# Minibinder substitutions against ribosomal protein bS6m

The target is the small ribosomal subunit protein bS6m from Pezizomycotina.

Target sequence: MLYEMIGVVRPGRLSEVKEIAKTAGRIVLEQNGVVRGVSNWGTFLLPKATKKLQSTHHYGHHFIMRFDASARTQHSLRKTMSLDPRLIRYSIVKMGTKFEEIKDIPGKAEFR

Starting binder sequence: HFSEEEVERMLRRVRTLMRMFRALEERGELGEDAEELAQFAADIAYHASGEDMRVYEELQELSKRDPAAVFEEAERIVRRAQ

Structure prediction before any mutation:
Amino acid sequence: MLYEMIGVVRPGRLSEVKEIAKTAGRIVLEQNGVVRGVSNWGTFLLPKATKKLQSTHHYGHHFIMRFDASARTQHSLRKTMSLDPRLIRYSIVKMGTKFEEIKDIPGKAEFR
Amino acid sequence: HFSEEEVERMLRRVRTLMRMFRALEERGELGEDAEELAQFAADIAYHASGEDMRVYEELQELSKRDPAAVFEEAERIVRRAQ
Repeated sequence: MLYEMIGVVRPGRLSEVKEIAKTAGRIVLEQNGVVRGVSNWGTFLLPKATKKLQSTHHYGHHFIMRFDASARTQHSLRKTMSLDPRLIRYSIVKMGTKFEEIKDIPGKAEFR
Repeated sequence: HFSEEEVERMLRRVRTLMRMFRALEERGELGEDAEELAQFAADIAYHASGEDMRVYEELQELSKRDPAAVFEEAERIVRRAQ
């Protein structure tokens, strides 16, 4: 199944964004999934400040990961992401299982 | 205020969020994830508007009555940012 995850990482260190993306990708790959790509959307202001573990964040570094995995792998990924204090917000969406729905999605990582 | 490249990049991002929202909508799964996608689109539009809180607040009100419309309104705001 094809999934897309969008994540918002606390600002300050690009290494944290890379570490979180690497952890997310590792979970997928370890369970025989495929990472199609990771795109860096950059840091921008959160108009409604986001609180995570008693820290308030006014900026967030946004990234998106596209991957193929089982529903069980997606649940494992969601569990791990929910526990990471560096990840302010995230959503994981099932995009589809049909060939036509997934063939037009870019498959390479884009970092700045 | 934003370059053509920056505007095109923001438009692609709003469209990505809209595709994710449509996937949830087609399955009747409009819940917390769908709300988050509309919020991400509103955040992009806020940035494109030059951090105009009035724009953001209008998108929040729109999201309550018609979350699908948030993505099209965000696209219009982003196009104006050039």

All structures and effects on binding described here come from computation, not from measurement.

## Round 1: M53I

Adding M53I to the binder should make binding about the same. M53, on helix 3, only grazes target P47, and isoleucine makes no lasting contact, so little seems to be at stake. The starting design remains the template.

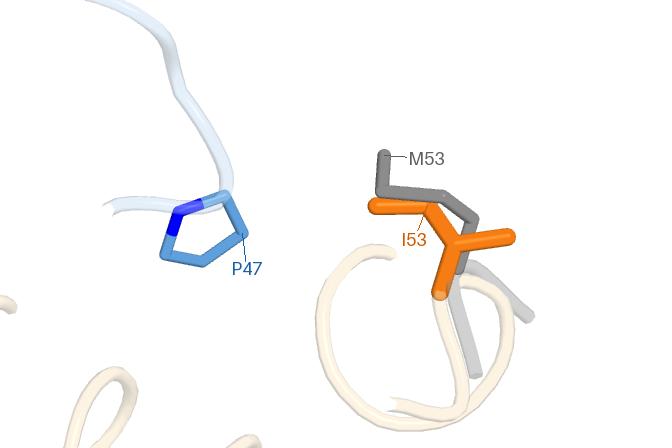
M53I near target P47, with the old side chain in gray, the new one in orange and the target in blue. In every panel, a dashed line is a polar contact in that particular model; some don't hold up in repeat predictions, and the text doesn't count them.

## Round 2: R9W

The predicted effect of R9W is to leave binding much as it is. R9, on helix 1, has no steady partner. Tryptophan reaches target K108, but binder A23 loses its contact with target M95, and the two changes may offset each other. The template keeps R9.

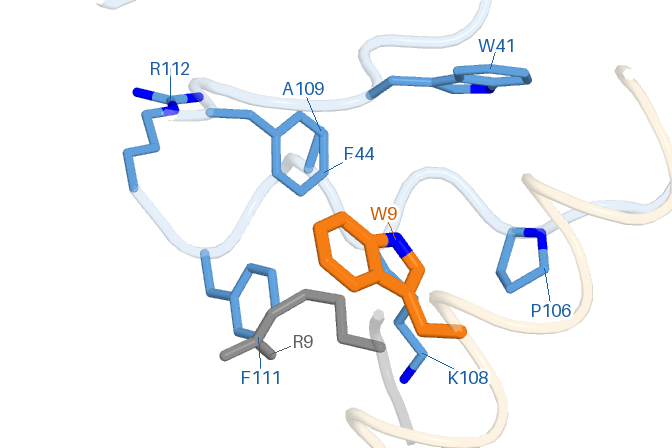
R9W with target W41, F44, K108 and nearby residues.

## Round 3: A23Y

The A23Y variant shows poorer predicted binding. A23, on helix 1, rests against target M95. With tyrosine, the binder cannot be placed reliably on the target, so the new contacts are unknown. The ring may be too large for a space that suits a methyl group. A23 stays.

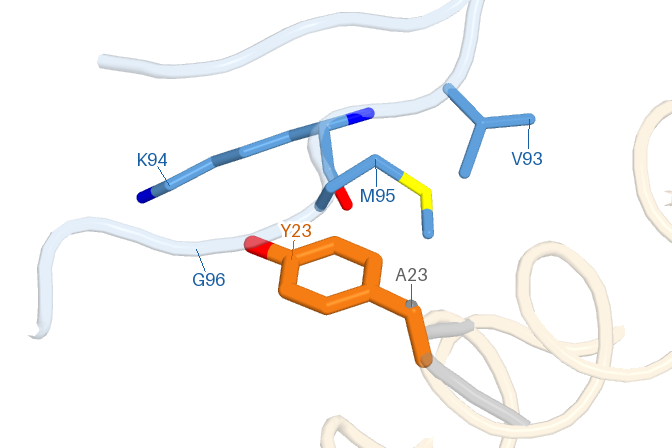
A23Y laid onto the template's pose, beside target V93, K94, M95 and G96.

## Round 4: T16S

The sequence containing T16S is expected to bind about as tightly as the template. T16, on helix 1, packs against target W41, whereas serine, one methyl group smaller, only brushes target E4, W41 and I64. That packing appears to contribute little, and the template is unchanged.

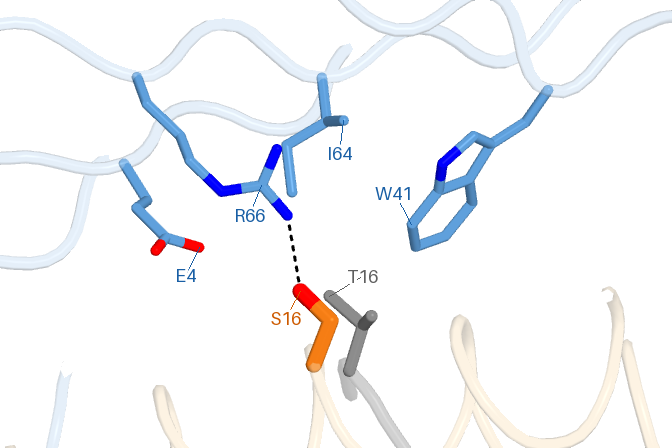
T16S among target E4, W41, I64 and R66.

## Round 5: R27W

Introducing R27W should weaken binding in the model. R27, on helix 1, lies against target K94 and hydrogen-bonds to its backbone. The variant has no dependable bound structure to inspect, but a rigid indole plausibly cannot reproduce the bond made by arginine's long, flexible side chain. R27 is retained.

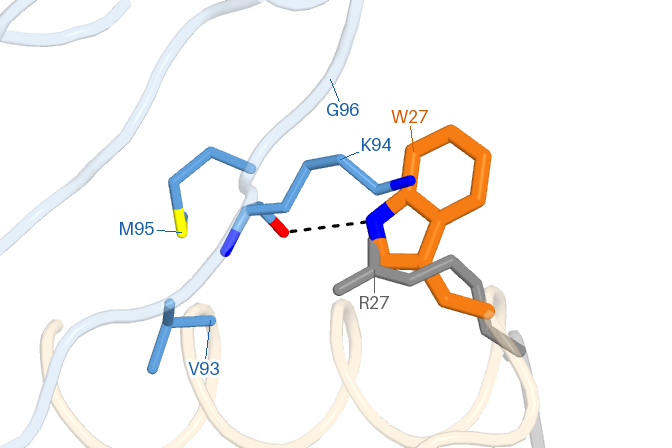
R27W beside target V93, K94, M95 and G96.

## Round 6: T16W

T16W leaves computed binding essentially as it is. Tryptophan preserves the contact with target W41, adds packing against target E4 and R66, and hydrogen-bonds to E4. These extra contacts bring no clear benefit. Position 16 seems to tolerate both smaller and larger side chains, and the template keeps threonine.

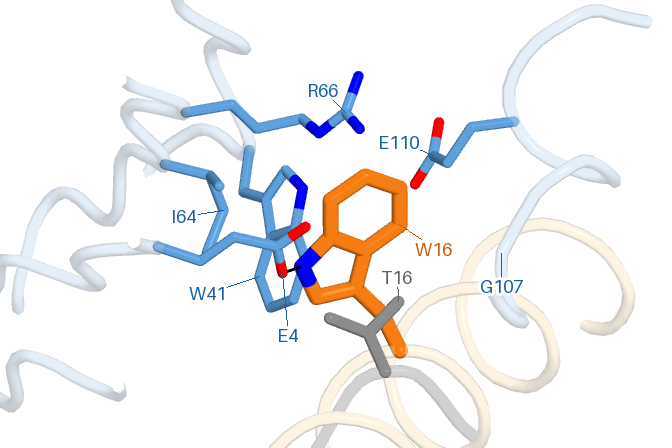
T16W with target residues including E4, W41, I64 and R66.

## Round 7: R13V

The R13V variant shows far better predicted binding. R13, on helix 1, packs against target W41 and hydrogen-bonds to its backbone. Valine gives up that bond but touches both W41 and F44 of the target.

Elsewhere, binder M10 gains target F44, binder F40 gains target Y90, and binder H47 forms a hydrogen bond to the target L45 backbone, while binder L17 leaves target W41. A compact nonpolar residue probably suits this aromatic patch better than a long charged one, letting both helices settle. This variant becomes the template.

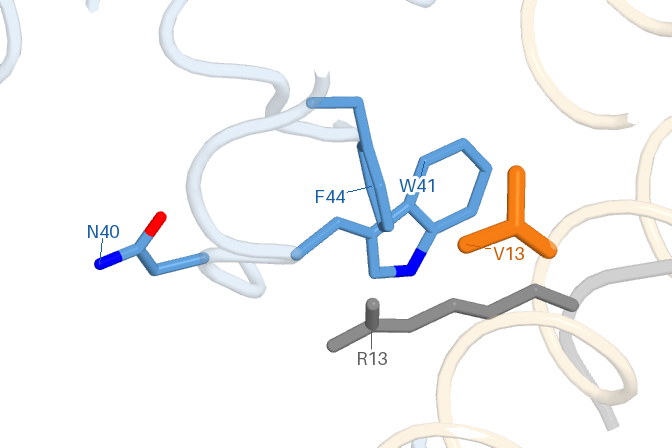
R13V next to target N40, W41 and F44.

## Round 8: Y46F

The sequence containing Y46F is predicted to bind more loosely. At this helix 2 position, both rings lie against target L45, L46 and P47. The result points to a role for the tyrosine hydroxyl, though the contacts do not reveal one. Y46 stays.

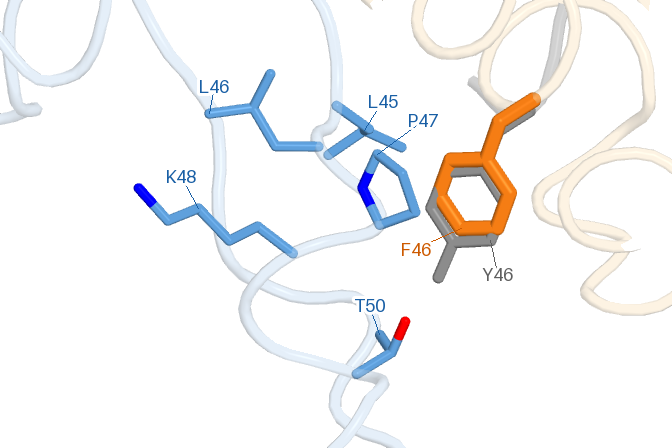
Y46F alongside target L45, L46, P47, K48 and T50.

## Round 9: Y46L+M53I

Adding Y46L+M53I is expected to make binding much weaker. Tyrosine spans target L45, L46 and P47, but leucine only skims L45, and binder I53 loses methionine's faint contact with target P47. Binder H47 also loses its backbone hydrogen bond to target L45, and binder F40 trades target Y90 for H62. Since M53I alone is neutral in round 1, losing the ring is the likelier cause. Neither substitution is kept.

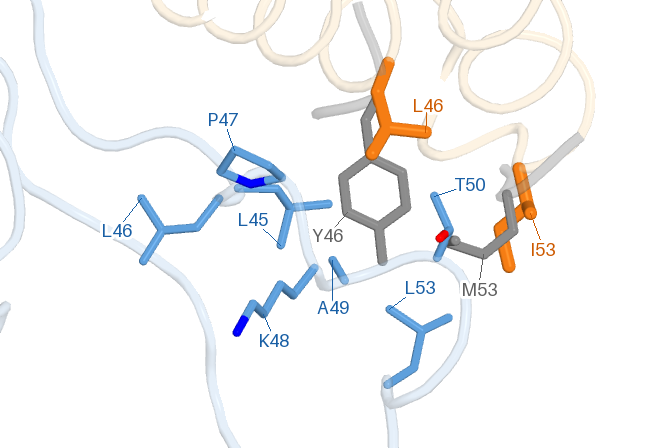
Y46L+M53I with the target stretch from L45 to T50, and target L53.

## Round 10: H47V

The modelled effect of H47V is to weaken binding sharply. H47, on helix 2, packs against target F44 and L45 and hydrogen-bonds to the L45 backbone. Valine, with no polar side-chain atoms, retains only the L45 packing.

Binder V13, F40 and Y46 also lose target F44, Y90 and L46, respectively, and binder R27 sits near the like charge of target K94. Histidine may therefore help align the whole interface. It stays in the template.

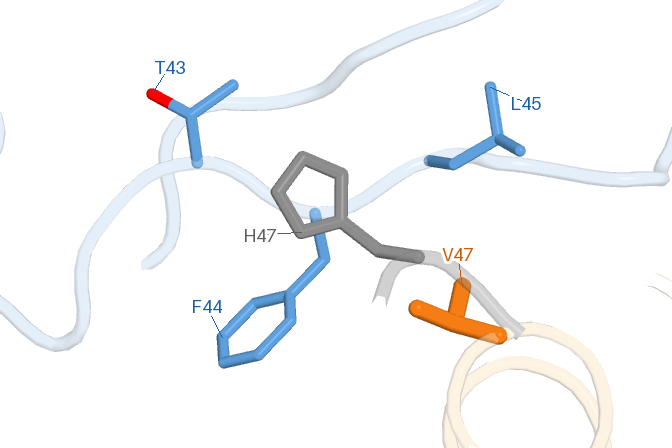
H47V beside target T43, F44 and L45.

## Round 11: E8Y+I44A

The E8Y+I44A variant shows far poorer computed binding. Position 8, on helix 1, has no stable target contact before or after. On helix 2, alanine still touches target F44 as isoleucine does, but binder H47 stops packing against target L45. Reduced nonpolar bulk at position 44 is a plausible cause, although neither substitution is tested alone. Both are dropped.

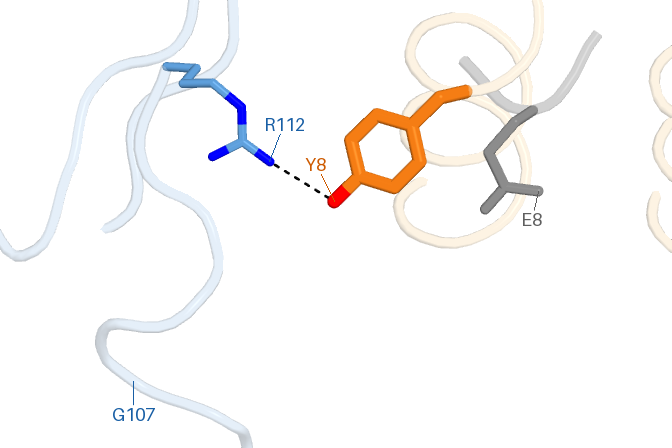
E8Y with target G107 and R112.

## Round 12: L17A

The sequence containing L17A is predicted to bind more tightly. L17, on helix 1, contacts target I6, while alanine has no steady partner. Around it, binder R12 gains target W41, binder T16 trades target W41 for E4, and binder M20 gains target S91, although binder V13 loses target F44. Removing bulk may let the neighboring side chains fit better. L17A joins the template.

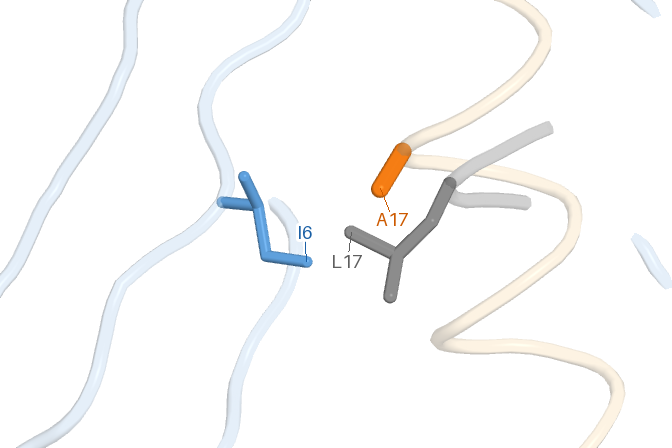
L17A near target I6.

## Round 13: Y46I

Putting Y46I into the binder should make modelled binding much weaker. Isoleucine keeps target P47 but no longer covers target L45 and L46. Binder D33 loses its salt bridge to target R78, binder L37 leaves target S91, and binder T16 shifts from target E4 back to W41. As with leucine, an aliphatic side chain seems a poor replacement for a broad ring against this loop. Y46 is retained.

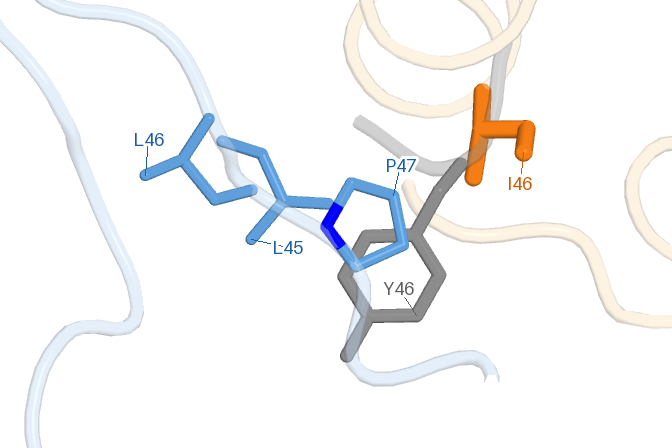
Y46I with target L45, L46 and P47.

## Round 14: D43L

D43L greatly weakens predicted binding. D43, on helix 2, forms a salt bridge with target R89 and sits against target L46 and P47. No trustworthy placement emerges for the variant. Leucine cannot pair with arginine's charge, which may account for the loss. The template keeps D43.

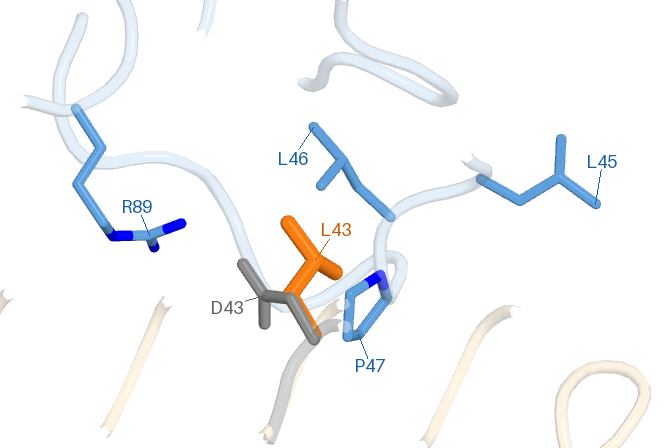
D43L laid onto the template's pose, with target L45, L46, P47 and R89.

## Round 15: E36Q+F40I

The E36Q+F40I variant shows better predicted binding. Both positions lie on helix 2. Neutral glutamine gives up the E36 salt bridge to target R89 and only lightly touches target R89, Y90 and S91. F40 contacts target I6, G7, V8, R89 and Y90, whereas isoleucine confines itself to the nonpolar I6 and V8.

Binder D33 gains hydrogen bonds through its own backbone to target S91 and to the backbone of target I92. Binder I44 reaches target H62, while binder T16 leaves target E4. Helix 2 may be seating better against the target's strands, but the credit cannot be divided between the substitutions. Both enter the template.

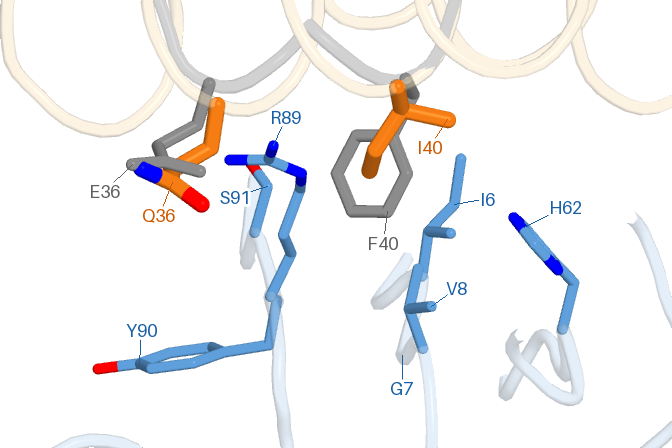
E36Q+F40I with target residues including I6, V8, H62, R89, Y90 and S91.

## Round 16: M20W

The sequence containing M20W is expected to bind more loosely. M20, on helix 1, fits against target E4, I6, S91, V93 and M95. Tryptophan loses S91 but adds target M5 and I64 and a hydrogen bond to E4.

Binder V13 and Q36 gain target F44 and Y90, respectively, yet binder T16 loses target I6 and I64, and binder A23 loses target M95. The rigid ring may displace neighbors that flexible methionine accommodates. M20 stays.

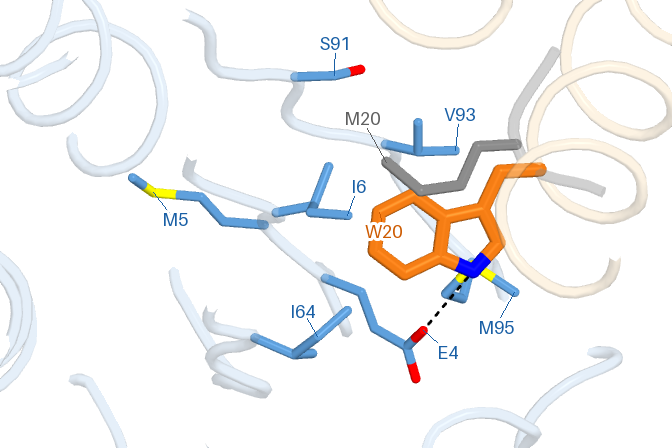
M20W among target E4, M5, I6, I64, S91, V93 and M95.

## Round 17: I40V

Adding I40V should make little difference to predicted binding. I40 packs against target I6 and V8, while the shorter valine just grazes these and target R89. Either branched nonpolar side chain appears adequate here, and the template keeps isoleucine.

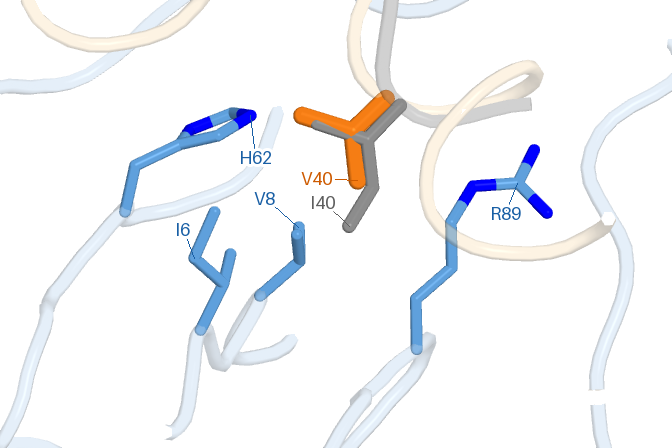
I40V beside target I6, V8, H62 and R89.

## The final template

The best design carries R13V+L17A+E36Q+F40I. Its interface is modelled with confidence, and its predicted binding is far better than that of the starting design.

Final binder sequence: HFSEEEVERMLRVVRTAMRMFRALEERGELGEDAEQLAQIAADIAYHASGEDMRVYEELQELSKRDPAAVFEEAERIVRRAQ

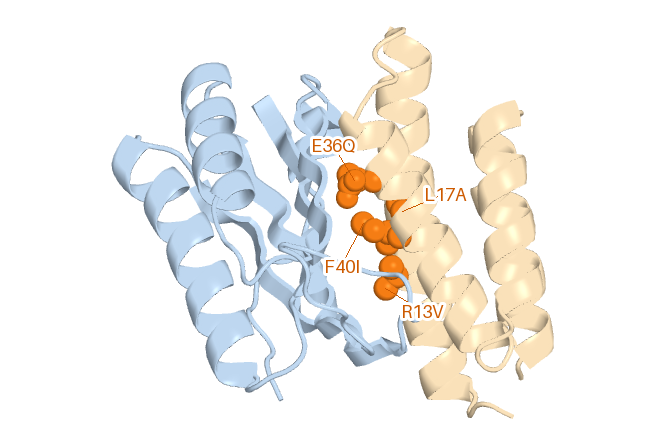
The whole final complex, with the target in pale blue, the binder in pale orange and the side chains of R13V+L17A+E36Q+F40I as orange spheres.

## What the target wants from a binder

Along binder helix 1, the predictions favor compact or flexible nonpolar side chains: valine at 13 against target W41, alanine at 17, methionine at 20 across the target's strands, and alanine at 23 against target M95. They also favor keeping arginine at 27, which reaches the backbone of target K94.

On helix 2, they favor tyrosine at 46 over target L45 to P47, histidine at 47 bonded to the target L45 backbone, and aspartate at 43 paired with target R89. Binder D33 supplies further polar contacts but is never varied. Support for binder I44, and for Q36 with I40, comes only from paired substitutions, and valine serves about as well at 40.

The predictions argue against large aromatics at binder positions 20, 23 and 27, aliphatic replacements at 43, 46 and 47, and removing the Y46 hydroxyl. Positions 9, 16 and 53 tolerate the substitutions tried. Overall, they favor side chains that leave their neighbors well seated, even when a bulkier residue would touch more of the target.